A binder at this site on the SAVED domain-containing protein from Actinomadura has to satisfy several kinds of chemistry at once: the backbone of a beta strand, nonpolar side chains between that strand and a helix, and a scattering of arginines. The starting design, a 67-residue minibinder, pairs its third strand with the target's strand and brings its second helix against a nearby loop. Every structure here is a prediction, and every verdict on binding is computed from those structures, with nothing measured.

Target sequence: MSRAALAVDLQGREETFTGPVRAACRAAGIGSLLHIRRAADGRLPENTATFTAAVDQICRAWLDARLPEPARTGHHALFLSGPTAIALALGARLANVQPDRWTIYNYDGASSTYEPFPRSRQL

Starting design: MVKIRKEGNGVSIEFKPKDPKKLLTKYRIQPGVSEEKFKKLKKKFKKLEEKEPDEEKIAEKLLDFLN

Folding the sequences together gives this model.
Amino acid sequence: MSRAALAVDLQGREETFTGPVRAACRAAGIGSLLHIRRAADGRLPENTATFTAAVDQICRAWLDARLPEPARTGHHALFLSGPTAIALALGARLANVQPDRWTIYNYDGASSTYEPFPRSRQL
Amino acid sequence: MVKIRKEGNGVSIEFKPKDPKKLLTKYRIQPGVSEEKFKKLKKKFKKLEEKEPDEEKIAEKLLDFLN
Repeated sequence: MSRAALAVDLQGREETFTGPVRAACRAAGIGSLLHIRRAADGRLPENTATFTAAVDQICRAWLDARLPEPARTGHHALFLSGPTAIALALGARLANVQPDRWTIYNYDGASSTYEPFPRSRQL
Repeated sequence: MVKIRKEGNGVSIEFKPKDPKKLLTKYRIQPGVSEEKFKKLKKKFKKLEEKEPDEEKIAEKLLDFLN
């Protein structure tokens, strides 16, 4: 099954981010990926205007991603490496626009993997 | 700037904006693209570079071609 993911790396992690993301995508049957990273070197300036602009640009990029039809209508995955404020704002925007269609992946530092939340195995 | 690359049985399209107001680089991976379709994509890209000054529009048209 072809699904789509949005993967956002605002911390310059490159392969440290992309590798685990691609592994999680392979495991979940996700073939289409929109990967977003900073355009400029360094961290995003930490102010409201910049964070708002980043969230707006991420959302616009997602809406304009031109996903293939099976992936466009399916269940989506979100991977984020960035400031908590951006993660919360982005998650709220995506959930508001596309309710019940998103699974958030959490990075597990112990295993260096992204795991879906909620995890497939319950305690 | 727009770059395209064959990645296994798929294609990636990267867009790095020139506009300093644009904070983000976009990188789209699309599976299931044959060698023949990839050749057509490269040909379309060369033609678009000659005509279209807006690189973001180039990337959009390339993605539409893949769909």

Substitutions always refer to the binder, and each candidate is built on and compared with the best so far, the working design.

We begin with Glu7Arg, in the first strand, where the glutamate forms a salt bridge with the target's Arg22. The substitution is predicted to impair binding. No reliable complex emerges, plausibly because an attractive pair has become two positive charges.

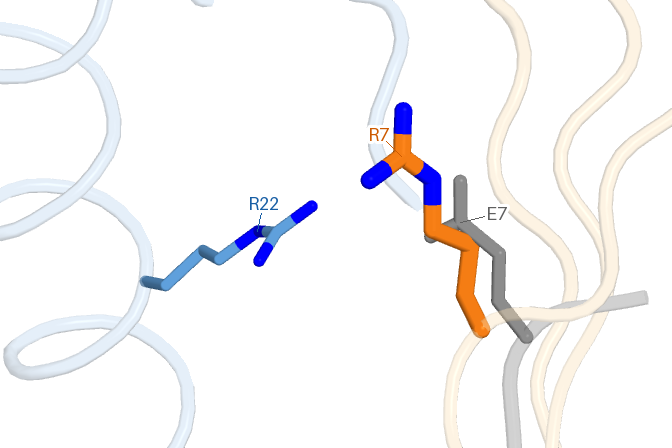
Glu7Arg near the target's Arg22, with the old side chain gray, the new one orange and target residues blue. Throughout, dashed lines are the polar contacts of just the one model drawn; the text follows the consensus of the predictions, so the two can differ.

Gln30Lys changes a loop residue that rests against the target's Pro68. This is also predicted to impair binding, and the model cannot place the binder with confidence, leaving no contacts to explain why.

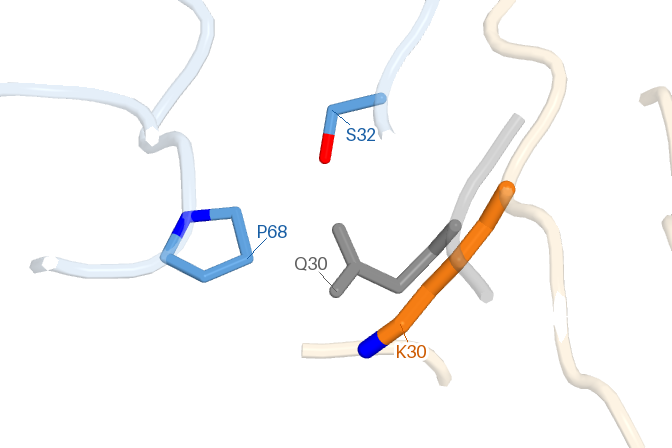
Gln30Lys with the target's Ser32 and Pro68.

Leu24Gln/Gln30Lys combines that loop substitution with one in the third strand, where leucine lies against the target's Ile36, Gln57 and Ile58. Together they are predicted to improve binding, and both enter the working design. The binder shifts: Gln24 makes backbone and additional hydrogen bonds with the target's Arg37, while Lys30 bonds to the target's Ser2 and pairs backbones with its Gly31. The binder's Leu23 now reaches the target's Ile36, Arg38 and Ile58, taking over much of the old leucine's role. Since Lys30 alone was unfavorable, the gain seems to need the change at 24, though Gln24 is never tested alone.

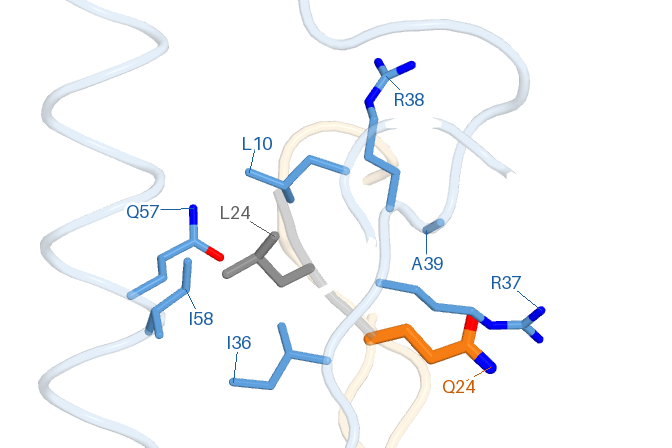
Leu24Gln among the target's Ile36, Arg37, Gln57 and Ile58.

Pro31Glu replaces a loop proline that now only grazes the target's Ser2. Binding is predicted to improve, so the glutamate stays. It has no persistent partner, and the contacts do not explain the gain; a freer loop or a charge better suited to this arginine-rich target might contribute.

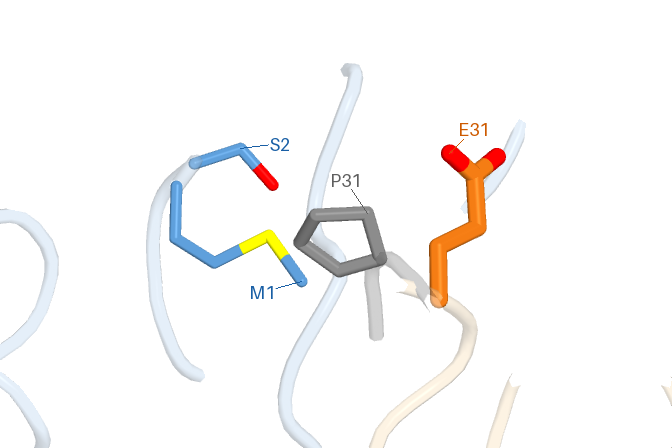
Pro31Glu near the target's Met1 and Ser2.

Gln24Ile puts a nonpolar residue in place of the glutamine bonded to the target's Arg37. Predicted binding is essentially unchanged, and Gln24 is kept. The binder shifts again, with Ile24 against the target's Ile36, Gln57 and Ile58 and the binder's Leu23 withdrawing from both isoleucines. Apparently either position can cover this patch, depending on how the strands align.

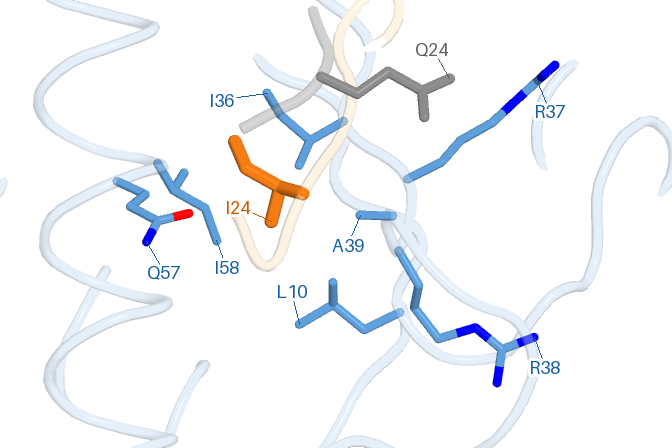
Gln24Ile with the target's Ile36, Arg37, Gln57 and Ile58, the old binder laid onto the new pose.

Ile29Val shortens a strand residue that only brushes the target's Gly31 and Ser32. It makes no real difference to predicted binding and is not adopted. Valine touches the same residues just as lightly, so the missing carbon was probably doing little.

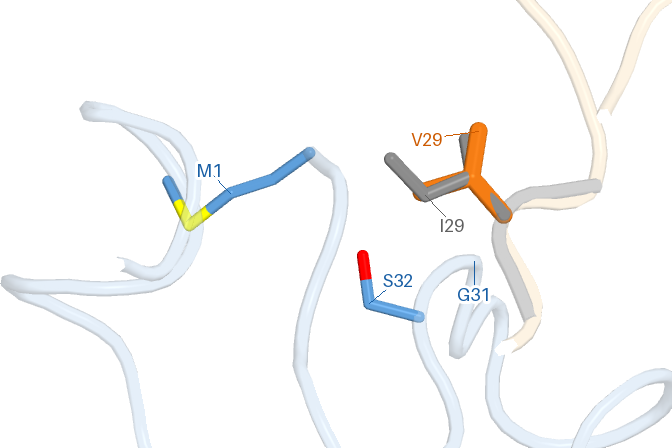
Ile29Val beside the target's Gly31 and Ser32.

In Tyr27Glu/Glu56Thr, the strand tyrosine lies against the target's Ser32, Leu34 and Leu67, while the helix glutamate has no steady partner. The pair is predicted to impair binding severely, and yields no dependable complex. Exchanging a ring for a charge beside two leucines is a likely cost, but the two substitutions cannot be separated.

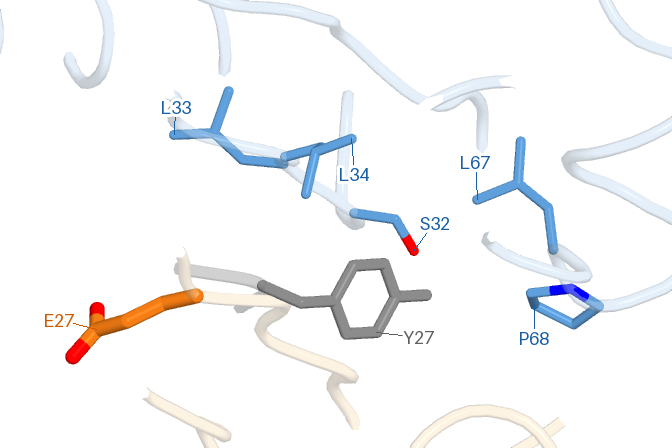
Tyr27Glu near the target's Ser32, Leu34 and Leu67, the variant laid onto the earlier design's pose.

Lys22Glu reverses a charge at the start of the third strand, where lysine makes only glancing contact with the target's Ala39 and Gln57. A large impairment of binding is predicted. Glu22 settles against the target's Gln57, and the binder moves, so that its Leu23 leaves the target's Arg38 and its Gln24 loses the backbone bond to the target's Arg37. Salt bridges regained elsewhere do not compensate, suggesting that the lysine matters for strand alignment.

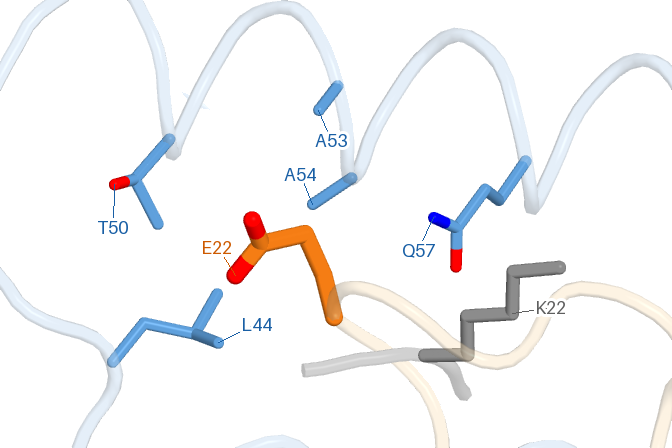
Lys22Glu with the target's Thr50, Ala53, Ala54 and Gln57.

Lys22Met/Tyr27Gln replaces that same lysine along with the tyrosine beside the target's Leu34 and Leu67. Here too binding is predicted to be strongly impaired. Met22 nestles against the target's Thr50, Ala53, Ala54 and Gln57, and Gln27 bonds to its His35, but the binder is displaced and its Arg28 no longer pairs with the target's Leu33. The new contacts may come at the price of a poorer overall fit, and either substitution could be responsible.

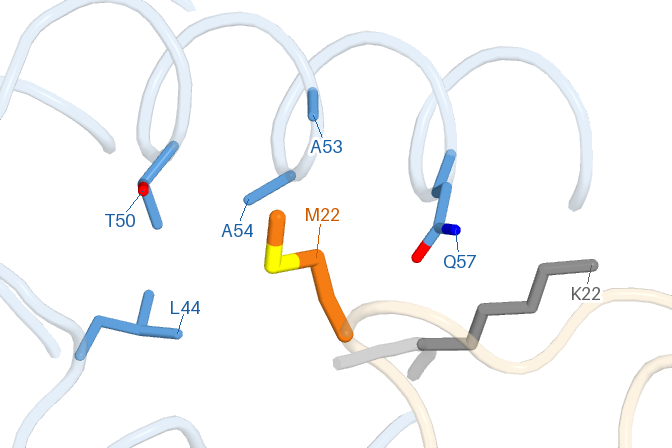
Lys22Met with the target's Thr50, Ala53, Ala54 and Gln57.

Leu63Gln turns to the second helix, where leucine touches the target's Ala65. It is predicted to improve binding and joins the working design. Glutamine lies along the target's Arg66 and hydrogen-bonds to its backbone, likely satisfying a loop group that leucine cannot.

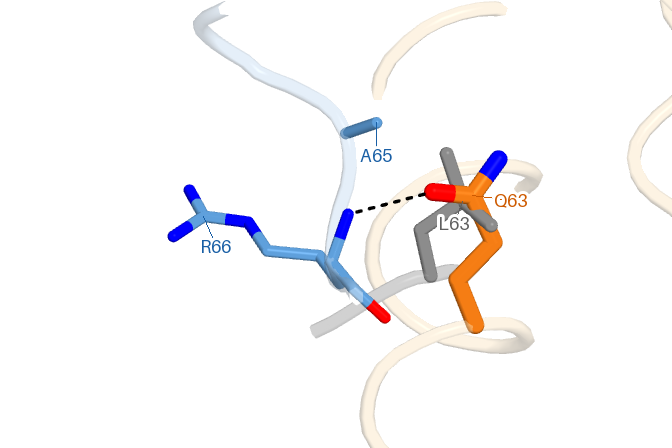
Leu63Gln beside the target's Ala65 and Arg66.

Leu23Ser shrinks the strand residue that contacts the target's Ile36, Arg37, Arg38, Gln57 and Ile58. The prediction is that this impairs binding. Serine is left with a backbone bond to the target's Ala39, and the binder slips, losing the backbone bonds from its residues 24 and 26. Leucine's nonpolar bulk probably holds the strand in register.

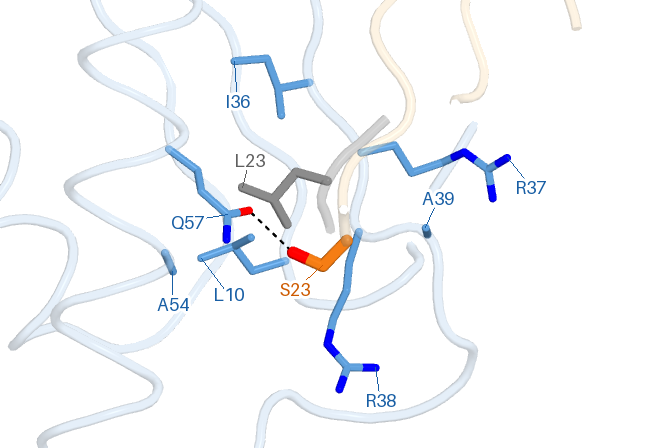
Leu23Ser among the target's Ile36, Arg38, Ala54 and Gln57.

Lys26Tyr alters a strand residue whose backbone pairs with the target's His35. Predicted binding is greatly impaired. Tyr26 only skims the target's Leu34 and His35, and the binder's Lys30 also lets go of the target's Gly31. The ring may fit poorly here and disturb pairing further along.

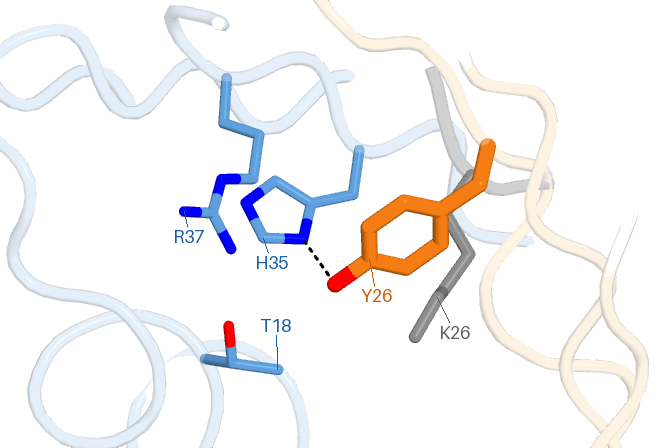
Lys26Tyr near the target's His35 and Arg37.

Asp64Tyr removes a helix aspartate that leans on the target's Arg66 and forms a salt bridge with it. Binding is predicted to stay about level, and the aspartate remains. Tyrosine still lies against that arginine, and the binder's Asn67 gains contacts, perhaps offsetting the lost charge pair.

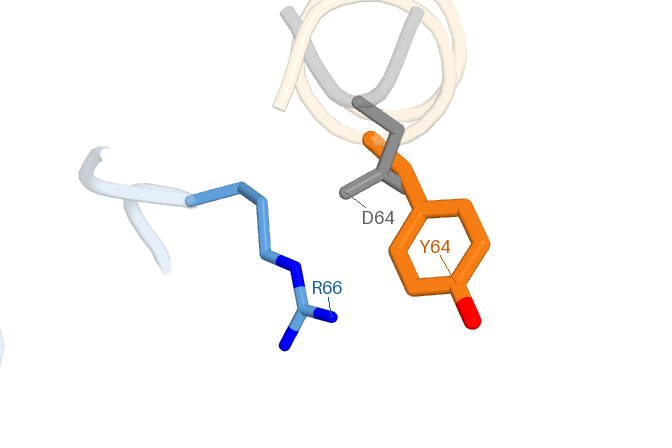
Asp64Tyr against the target's Arg66.

Next door, Gln63Tyr replaces the glutamine bonded to the backbone of the target's Arg66. This is predicted to impair binding sharply. Tyrosine loses that bond and makes only faint contact with the target's Ala65. Like leucine, it seems unable to offer what the amide does.

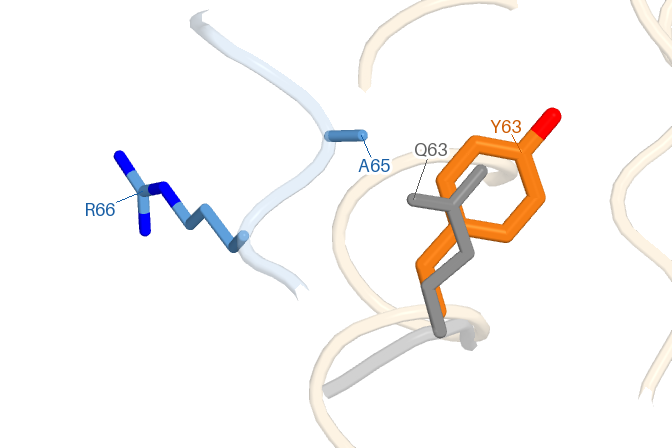
Gln63Tyr beside the target's Ala65 and Arg66.

Lys30Gln/Glu60Arg changes the lysine paired with the target's Gly31 and a helix glutamate uncomfortably near the target's Asp64. The predicted effect on binding is neutral, and neither is kept. Gln30 preserves the backbone pairing and adds a bond to the target's Ile30. The binder's new Arg60 bridges to the target's Asp64 but approaches its Arg66, possibly trading one repulsion for another, though the separate effects are unknown.

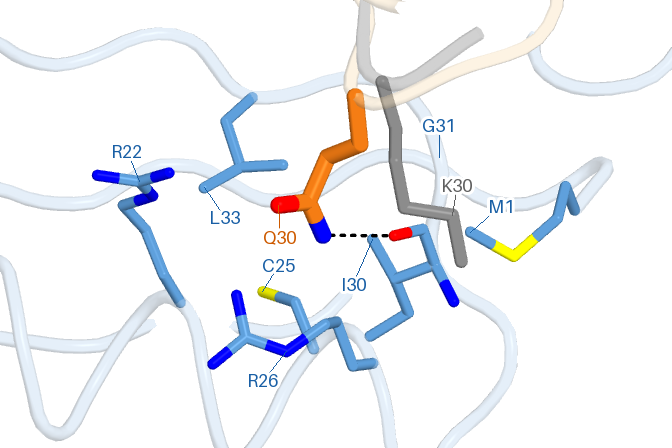
Lys30Gln with the target's Ile30, Gly31 and Leu33.

Lys22Leu/Asn67Gln alters the lysine near the target's Ala39 and Gln57, plus the terminal asparagine, which bonds to the backbone of the target's Arg66 and touches its Leu67 and Pro68. The combination is predicted to impair binding heavily. Leu22 finds the target's Leu44, Thr50, Ala53 and Ala54 as the binder shifts, while Gln67 retains only the proline contact. Either could be costly, but as in every candidate lacking Lys22, the binder's Leu23 leaves the target's Arg38.

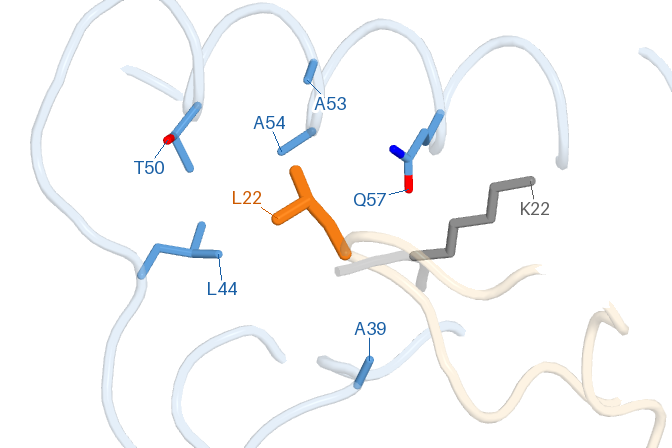
Lys22Leu with the target's Leu44, Thr50, Ala53 and Ala54.

Glu60Leu removes the negative charge near the target's Asp64. Binding is predicted to improve, and leucine is carried forward. It rests against the target's Asp64 and Arg66, and a neutral side chain presumably suits this spot because it repels neither.

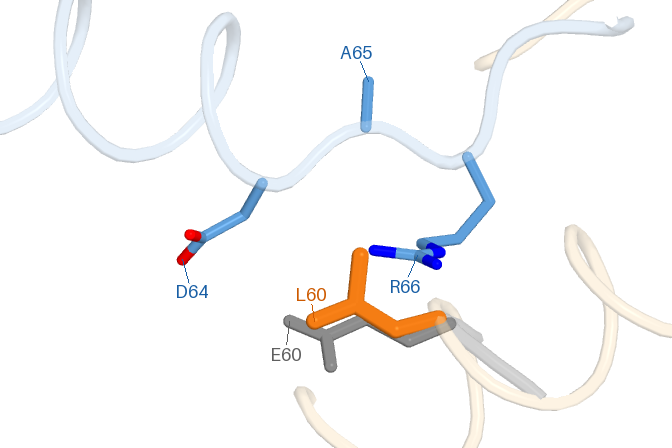
Glu60Leu beside the target's Asp64 and Arg66.

Glu31Tyr replaces the loop glutamate, which is in slight contact with the target's Met1. The model predicts a major impairment of binding. Tyrosine finds no lasting partner, and the binder's Tyr27 loses its hold on the target's Ser32. The effect looks indirect, and the local contacts do not account for its size.

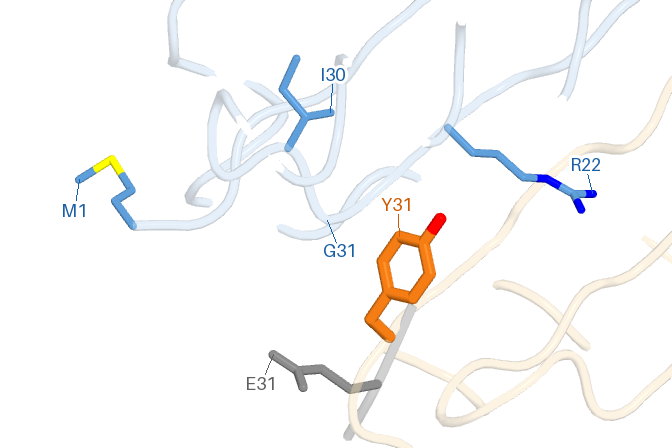
Glu31Tyr near the target's Met1 and Gly31.

The best design overall is Leu24Gln/Gln30Lys/Pro31Glu/Glu60Leu/Leu63Gln. Its interface is modelled with confidence, and it is predicted to bind far better than the start.

Final design: MVKIRKEGNGVSIEFKPKDPKKLQTKYRIKEGVSEEKFKKLKKKFKKLEEKEPDEEKIALKLQDFLN

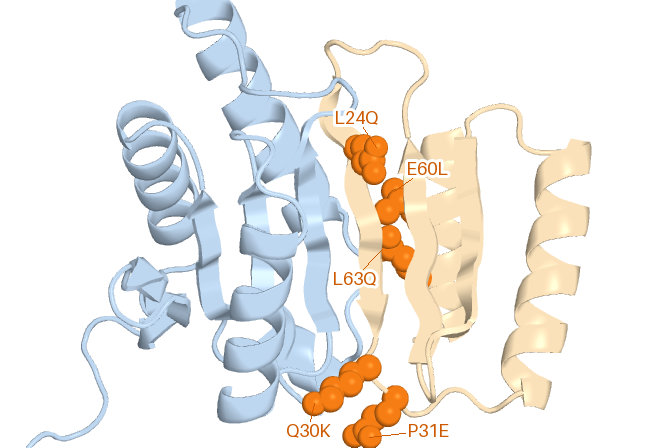
The final complex, with the target pale blue, the binder pale orange and side chains that differ from the start as orange spheres.

For this target, the predictions favor a binder strand whose residues 24, 26, 28 and 30 pair backbones with the target's Arg37, His35, Leu33 and Gly31. That strand is best anchored by a nonpolar side chain, Leu23, among the target's Leu10, Ile36, Ala54 and Ile58. They favor keeping the binder's Lys22, Lys26 and probably Tyr27, with glutamate at 31, while 24 accepts glutamine or isoleucine and 29 tolerates valine. Against the target's Asp64 and Arg66, they favor neutral leucine at binder position 60 and a hydrogen-bonding amide at 63, with aspartate or tyrosine at 64. They disfavor arginine at binder position 7, a small polar residue at 23, tyrosine at 26, 31 or 63, and extra contacts at 22 that come with a displaced strand.